Target, a PRD domain-containing protein from Bacillales: MDTLLERLEILEKSNVITENAKAICSKVIEQFVDEENASRYSMLITHLAMAVTRIERNETVYSPPDIIMNEVYLSSHFPAAVEKVAMIEKWMNGNFPEEERKFLYMHFVNVLSKP

Starting design, a 94-residue minibinder: MSDEELKEAFRRLLRGDLAELREIVRELEEMKDDPEAAELAAELSALIEELEDASMGVVPNYDNPEFKELYERAVDKMAALLMLHGEIMERARR

A model of the two together, with the target as the first chain:
């Protein structure tokens, strides 16, 4: 928990992410992250903060390869990933572009599927 | 926090992430008869080297636009590679 928040502080102070991106991700940590699983979320939190920041800066990202997305869509964790991304979209009062959604689905499926 | 302290904090953050990727590479390299694992290990090793080379530059932070673009792409690439790693490990548990 503290490690994820420290990560956000460093990224925000380095201007990698905005204050708003940090705020959204802090809420994600509070709502979705158990202390025992916090380390599993490091890359998800980083990517999410950068995705929110890209939207605010009118920046784009490429799509993940279709081969990867096919595995994501077939995962039993995909419906939960969609739900979590939709909740984040409500909190930010905005929608991720499809390319950003795809990366977030990958991250959530990966984190949710770990034993 | 001074600019130098912030740059060092960012380097420590990156170094920790790279250490975790090296553990995955080590695990994949132990799967000697799996060509998909070998290919992924090579891709992760190349990503690690690229980020290490960039971090040895003058400005390993967002003030350097080349580093910013590299770090953003690396974070996105990491997502895809970690998904493939999970699939390989799930298959190997049989």
């Amino acid at each position: 928990m503290d490690t994820l928040l420290e990560r956000l502080e460093i990224l925000e102070k380095s201007n990698v992410i905005t204050e708003n991106a940090k705020a959204i991700c802090s809420k994600v940590i509070e709502q979705f992250v158990d202390e025992e699983n916090a380390s599993r979320y490091s890359m998800l939190i980083t990517h999410l903060a950068m995705a929110v920041t890209r939207i605010e800066r009118n920046e784009t990202v490429y799509s993940p390869p279709d081969i990867i997305m096919n595995e994501v869509y077939l995962s039993s964790h995909f419906p939960a990933a969609v739900e979590k991304v939709a909740m984040i979209e409500k909190w930010m009062n905005g929608n991720f572009p499809e390319e950003e959604r795809k990366f977030l689905y990958m991250h959530f499926v990966n984190v949710l599927s770990k034993p | 926090m001074s600019d130098e302290e912030l740059k060092e904090a960012f380097r420590r953050l990156l170094r920790g992430d790279l250490a975790e990727l090296r553990e995955i590479v080590r695990e994949l390299e132990e799967m000697k008869d799996d060509p998909e694992a070998a290919e992924l290990a090579a891709e992760l090793s190349a990503l690690i080297e690229e980020l290490e080379d960039a971090s040895m530059g003058v400005v390993p932070n967002y003030d350097n636009p080349e580093f910013k673009e590299l770090y953003e792409r690396a974070v996105d690439k990491m997502a895809a590679l970690l998904m493939l790693h999970g699939e390989i490990m799930e298959r190997a548990r049989r």

Binder helix 1 lies against target R7, I10, K13 and S14, and a binder loop meets target N15 and V16. Helix 3 crosses a broader target surface that includes M43, H47, M50, I68, F103 and H107. All structures and outcomes here are computed predictions, plausible but untested by experiment. Each candidate is made from the best design so far, called the parent.

## Candidate 1

In the binder, D17 forms a salt bridge with target R7, and L84 rests on target I68. How does D17E+L84E affect the bound state?

It is predicted to be greatly destabilised, and the parent stays. No reliable placement of the binder emerges. A charge beside nonpolar I68 may be costly, but the longer acid at position 17 could also contribute.

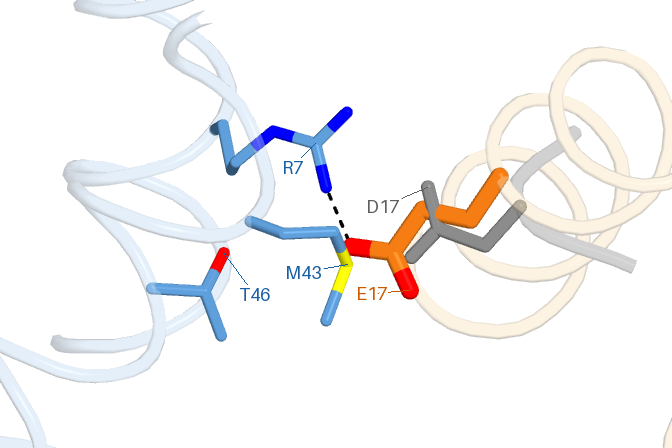
D17E near target R7, M43 and T46, with the old side chain gray, the new one orange and target residues blue. Throughout, dashed lines are the polar contacts of just the one model drawn; a bond that most other predictions lack is treated as absent in the text.

## Candidate 2

On helix 3, Y71 and E72 both lean on target M50, with E72 near the like charge of target E59. Should Y71A+E72K bind worse than the parent?

Yes, it is predicted to bind worse and is dropped. Both new side chains only graze M50, although the binder loop gains hydrogen bonds. Lost packing may outweigh any relief of charge repulsion.

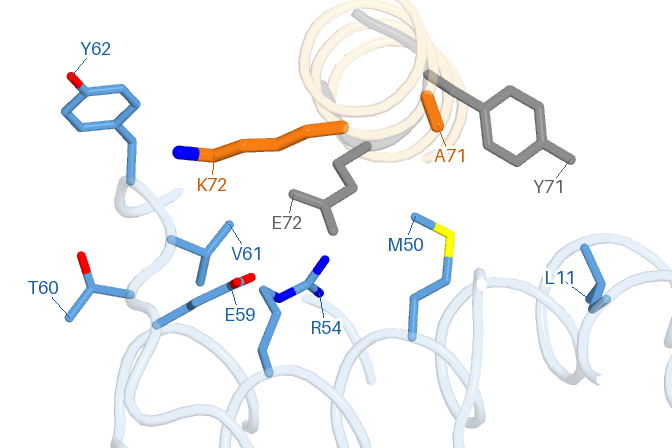
Y71A+E72K near target M50, R54, E59 and T60.

## Candidate 3

L13 on helix 1 sits against target R7. With L13F, is binding tightened or loosened?

Loosened, according to the prediction, so leucine stays. The phenylalanine keeps R7 and also reaches target I10. These contacts do not explain the loss.

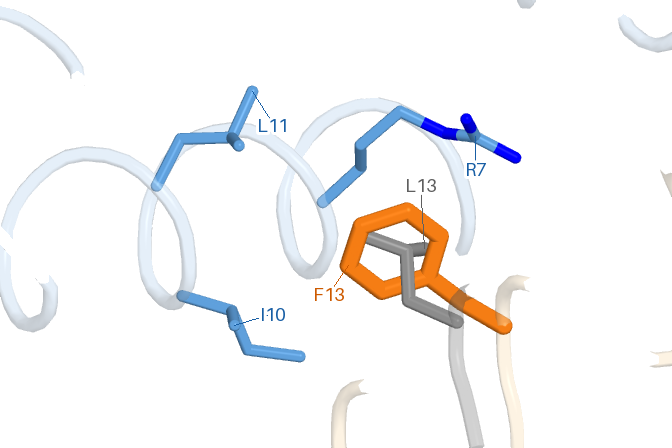
L13F beside target R7, I10 and L11.

## Candidate 4

Binder E72 touches target M50 near E59, while L84 touches target I68. Is it true that E72H+L84Y binds more poorly than the parent?

Yes, modelled binding is poorer, and neither substitution is kept. H72 retains M50 and hydrogen-bonds to target R54, while Y84 still meets I68. The contacts look favorable and leave the decline unexplained.

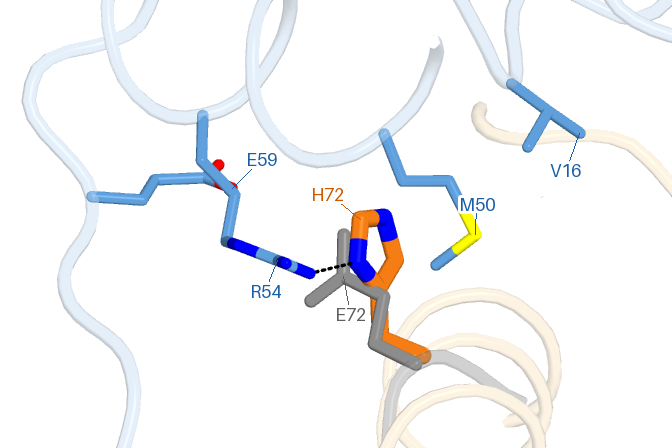
E72H among target V16, M50, R54 and E59.

## Candidate 5

Binder D17 pairs with target R7, and L82 on helix 3 just brushes target M43 and N110. Does D17E+L82W retain, exceed or fall short of the parent's binding?

It is predicted to fall far short and is discarded. E17 keeps the salt bridge, and W82 presses on M43 and N110. Tryptophan may be too bulky here, but D17E also appears in the first candidate and could share the blame.

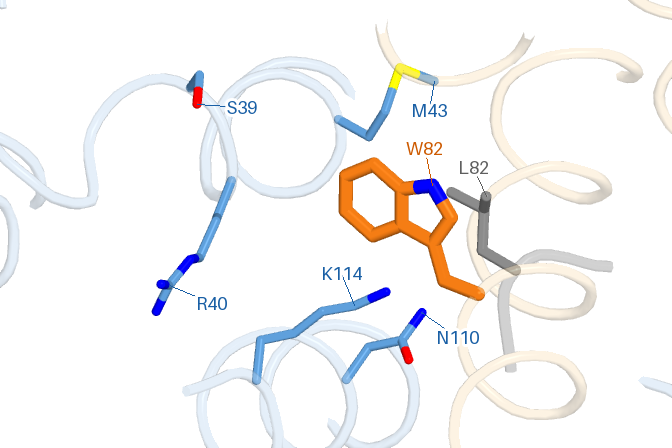
L82W near target R40, M43, N110 and K114.

## Candidate 6

R22 on helix 1 has no lasting target contact, and A80 on helix 3 scarcely reaches target I68 and M106. Is R22E+A80M an upgrade for binding?

Yes, it is a large predicted upgrade and becomes the parent. M80 nestles among target Y62, P65, I68 and M106, while E22 stays out of contact. A flexible nonpolar chain filling space left by alanine is the likely reason, though neither substitution is tested alone.

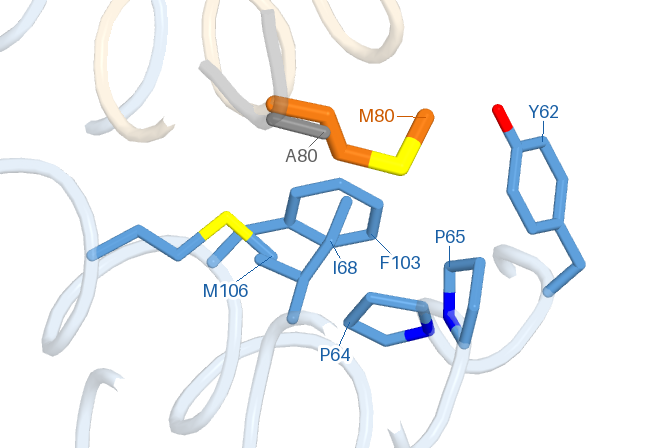
A80M among target Y62, P65, I68 and M106.

## Candidate 7

M78 on helix 3 lies against target M43. What does M78Y do to the bound state?

Its computed stability is essentially unaltered, so methionine stays. Tyrosine meets the same M43, suggesting that either side chain can supply this contact.

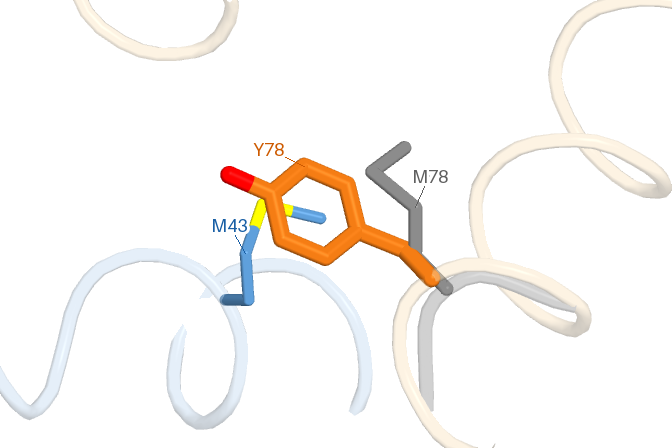
M78Y beside target M43.

## Candidate 8

Binder M80 contacts target Y62, P65, I68 and M106, while R93, at the end of helix 3, grazes target P115. Should we expect M80A+R93Q to bind worse than the parent?

Yes, it is expected to bind far worse and is set aside. A80 keeps only I68, and Q93 has no stable partner. This mirrors the earlier gain and supports a filled pocket at position 80, although R93Q may contribute.

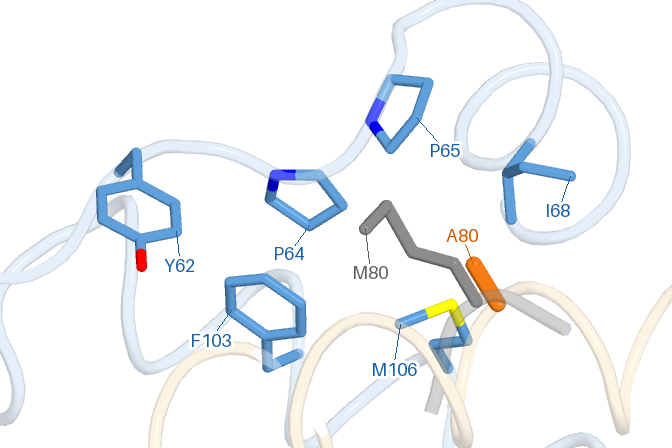
M80A among target Y62, P65, I68 and M106.

## Candidate 9

K68 on helix 3 forms a salt bridge with target E59. Does K68N tighten or loosen binding?

Predicted binding loosens, so lysine remains. The asparagine only skims target V16, and binder Y62 and Y71 lose their packing there. The likely cost is the salt bridge, which a short neutral side chain cannot make.

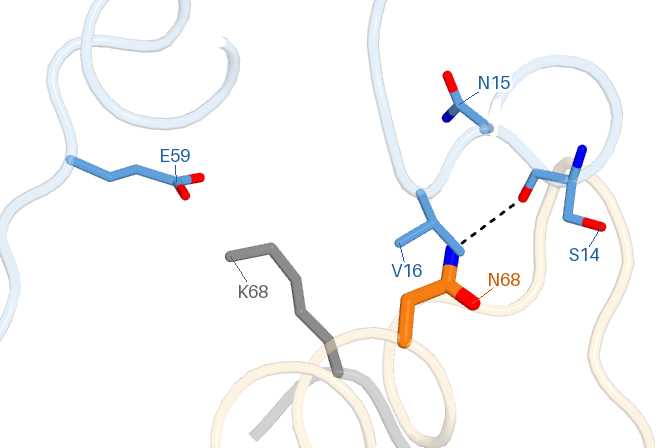
K68N near target S14, N15, V16 and E59.

## Candidate 10

L6 on helix 1 rests on target K13, and P60 in the binder loop brushes target S14. Would it be fair to say that L6F+P60T binds more poorly than the parent?

Yes, far more poorly as modelled, and the parent stands. F6 spreads over target I10, K13 and S14, while T60 makes no steady contact. Binder Y62 loses its backbone hydrogen bond to S14 and its packing on target N15 and V16. Either the larger ring or the loss of rigid proline could unsettle the loop.

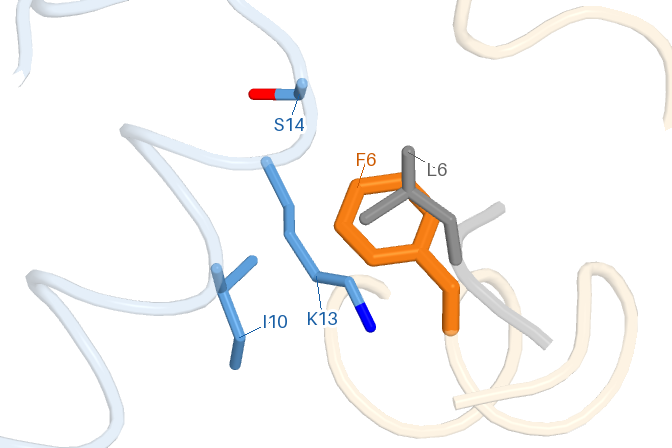
L6F beside target I10, K13 and S14.

## Candidate 11

F10 on helix 1 covers target I10, L11, S14 and V16, and A79 on helix 3 meets target F103 and H107. Does F10S+A79T match, surpass or trail the parent's binding?

It trails by a wide margin in the prediction and is dropped. S10 hardly reaches I10, while T79 hydrogen-bonds to H107 and touches target M106 and N110. Losing the aromatic cover is a plausible cause, though threonine could also crowd its site.

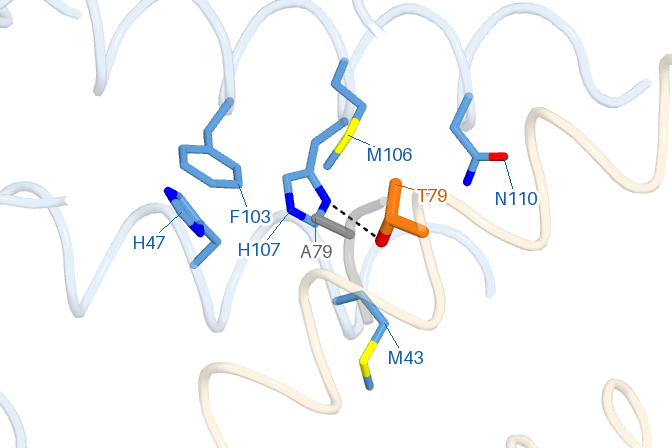
A79T among target F103, M106, H107 and N110.

## Candidate 12

D76 on helix 3 hydrogen-bonds to target H47 and lies against target Y62 and F103. Is D76N an upgrade over the parent?

Yes, predicted binding improves, and D76N is carried forward. N76 keeps the H47 bond and F103 contact but gains no partner. The starting design's salt bridge from D76 to target R54 is already absent in the parent, so a neutral amide may be easier to bury than an unpaired charge.

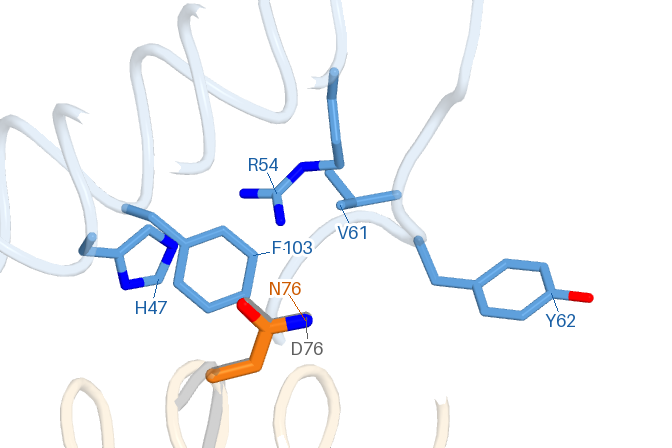
D76N near target H47, R54, Y62 and F103.

## Candidate 13

E20 on helix 1 has no regular target partner, while binder L82 now rests on target M43. How does the bound state respond to E20M+L82Q?

It is strongly destabilised in the model, so the parent stays. M20 reaches M43, but Q82 only skims target M43, H107 and N110. Losing leucine's nonpolar contact may be the cost, though the two effects cannot be separated.

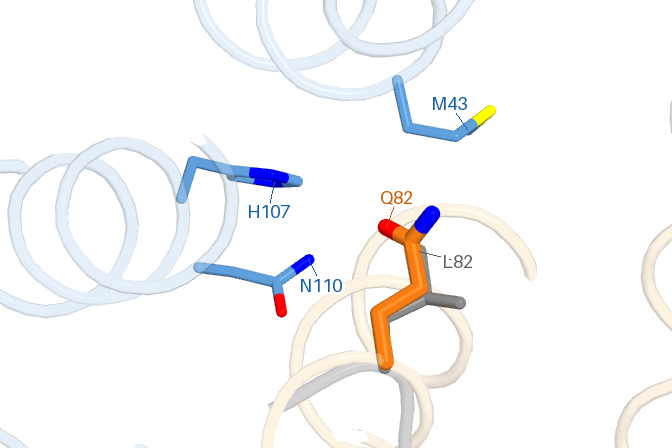
L82Q near target M43, H107 and N110.

## Candidate 14

S55 on helix 2 makes no sustained contact with the target. Should S55M bind worse than the parent?

No, predicted binding is about the same, and serine is retained. Methionine finds no partner either, probably because this position lies outside the interface.

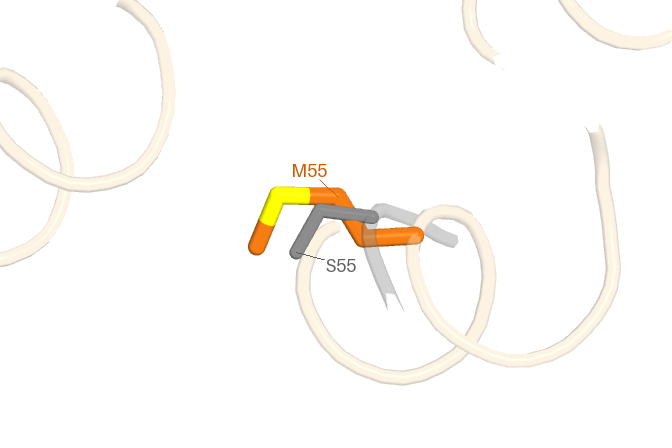
S55M, with no target residue close enough to draw.

## Candidate 15

G57 on helix 2 has no steady target contact, while M83 on helix 3 touches target E71, V72, M106 and V109. With G57R+M83F, is binding tighter or looser?

Tighter, by prediction, and this becomes the parent. F83 keeps those partners and adds target I68, while R57 remains out of contact. Binder R93 also gains a hydrogen bond to the backbone of target S113. The ring probably covers this largely nonpolar patch better, though its effect is not isolated.

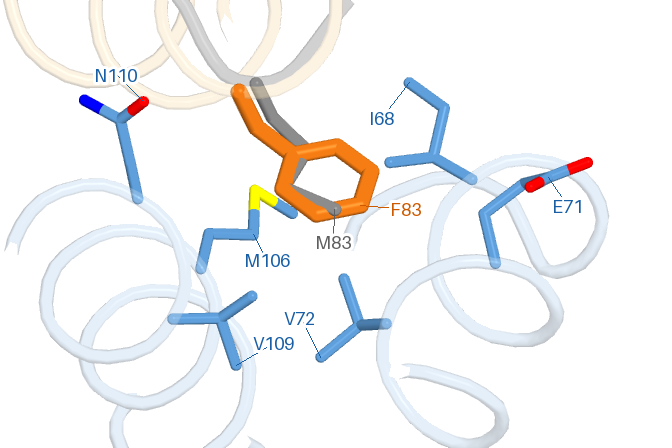
M83F among target I68, E71, V72, M106 and V109.

## Candidate 16

Binder Y71 now lies against target V16, T46 and M50. Does Y71F retain, exceed or fall short of the parent's binding?

It is predicted to retain it, and tyrosine stays. F71 keeps those contacts and adds target L11, suggesting that the ring matters more than its hydroxyl.

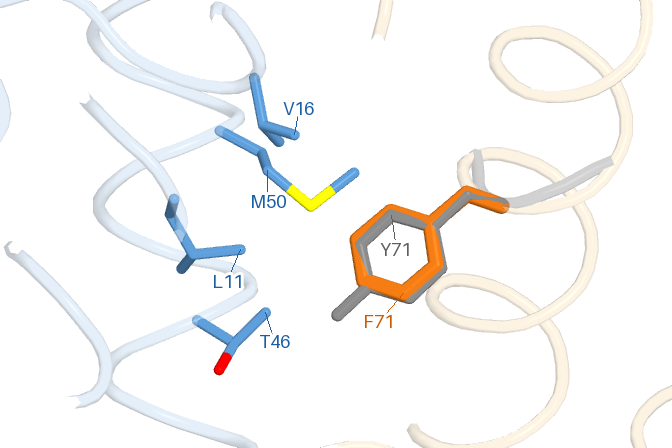
Y71F among target L11, V16, T46 and M50.

## What the target wants

The best design carries R22E+G57R+D76N+A80M+M83F and is predicted to bind far better than the start.

Final sequence: MSDEELKEAFRRLLRGDLAELEEIVRELEEMKDDPEAAELAAELSALIEELEDASMRVVPNYDNPEFKELYERAVNKMAMLLFLHGEIMERARR

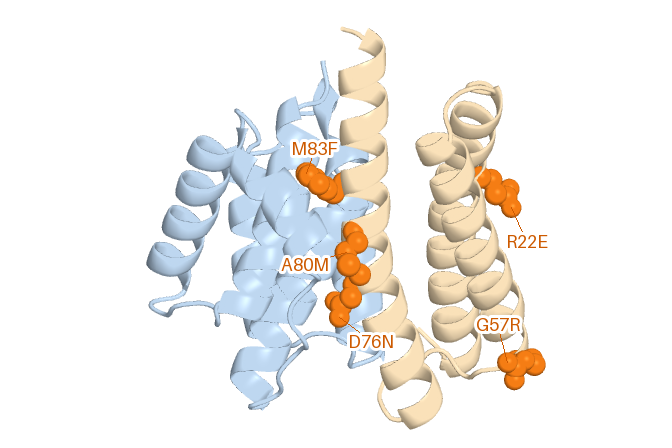
The final complex, with the target pale blue, the binder pale orange and the substituted side chains as orange spheres.

The predictions favor a helix 3 with substantial nonpolar side chains: methionine at 80 against target P65, I68 and M106, phenylalanine at 83 over target I68, V72 and V109, and an aromatic ring at 71 on target M50. Among polar binder positions, they prefer neutral asparagine at 76 for target H47 and lysine at 68 for target E59. Elsewhere, the favored binder keeps F10 over target I10 and V16, D17 paired with target R7, and its own Y62 backbone bonded to target S14.

They argue against phenylalanine at binder position 13 and against removing the charge at 68. Evidence from paired substitutions also cautions against shrinking 10, 71 or 80, replacing the leucines at 82 and 84, or disturbing the loop. Extra contacts alone do not assure better predicted binding, since several candidates gain them and still fall behind.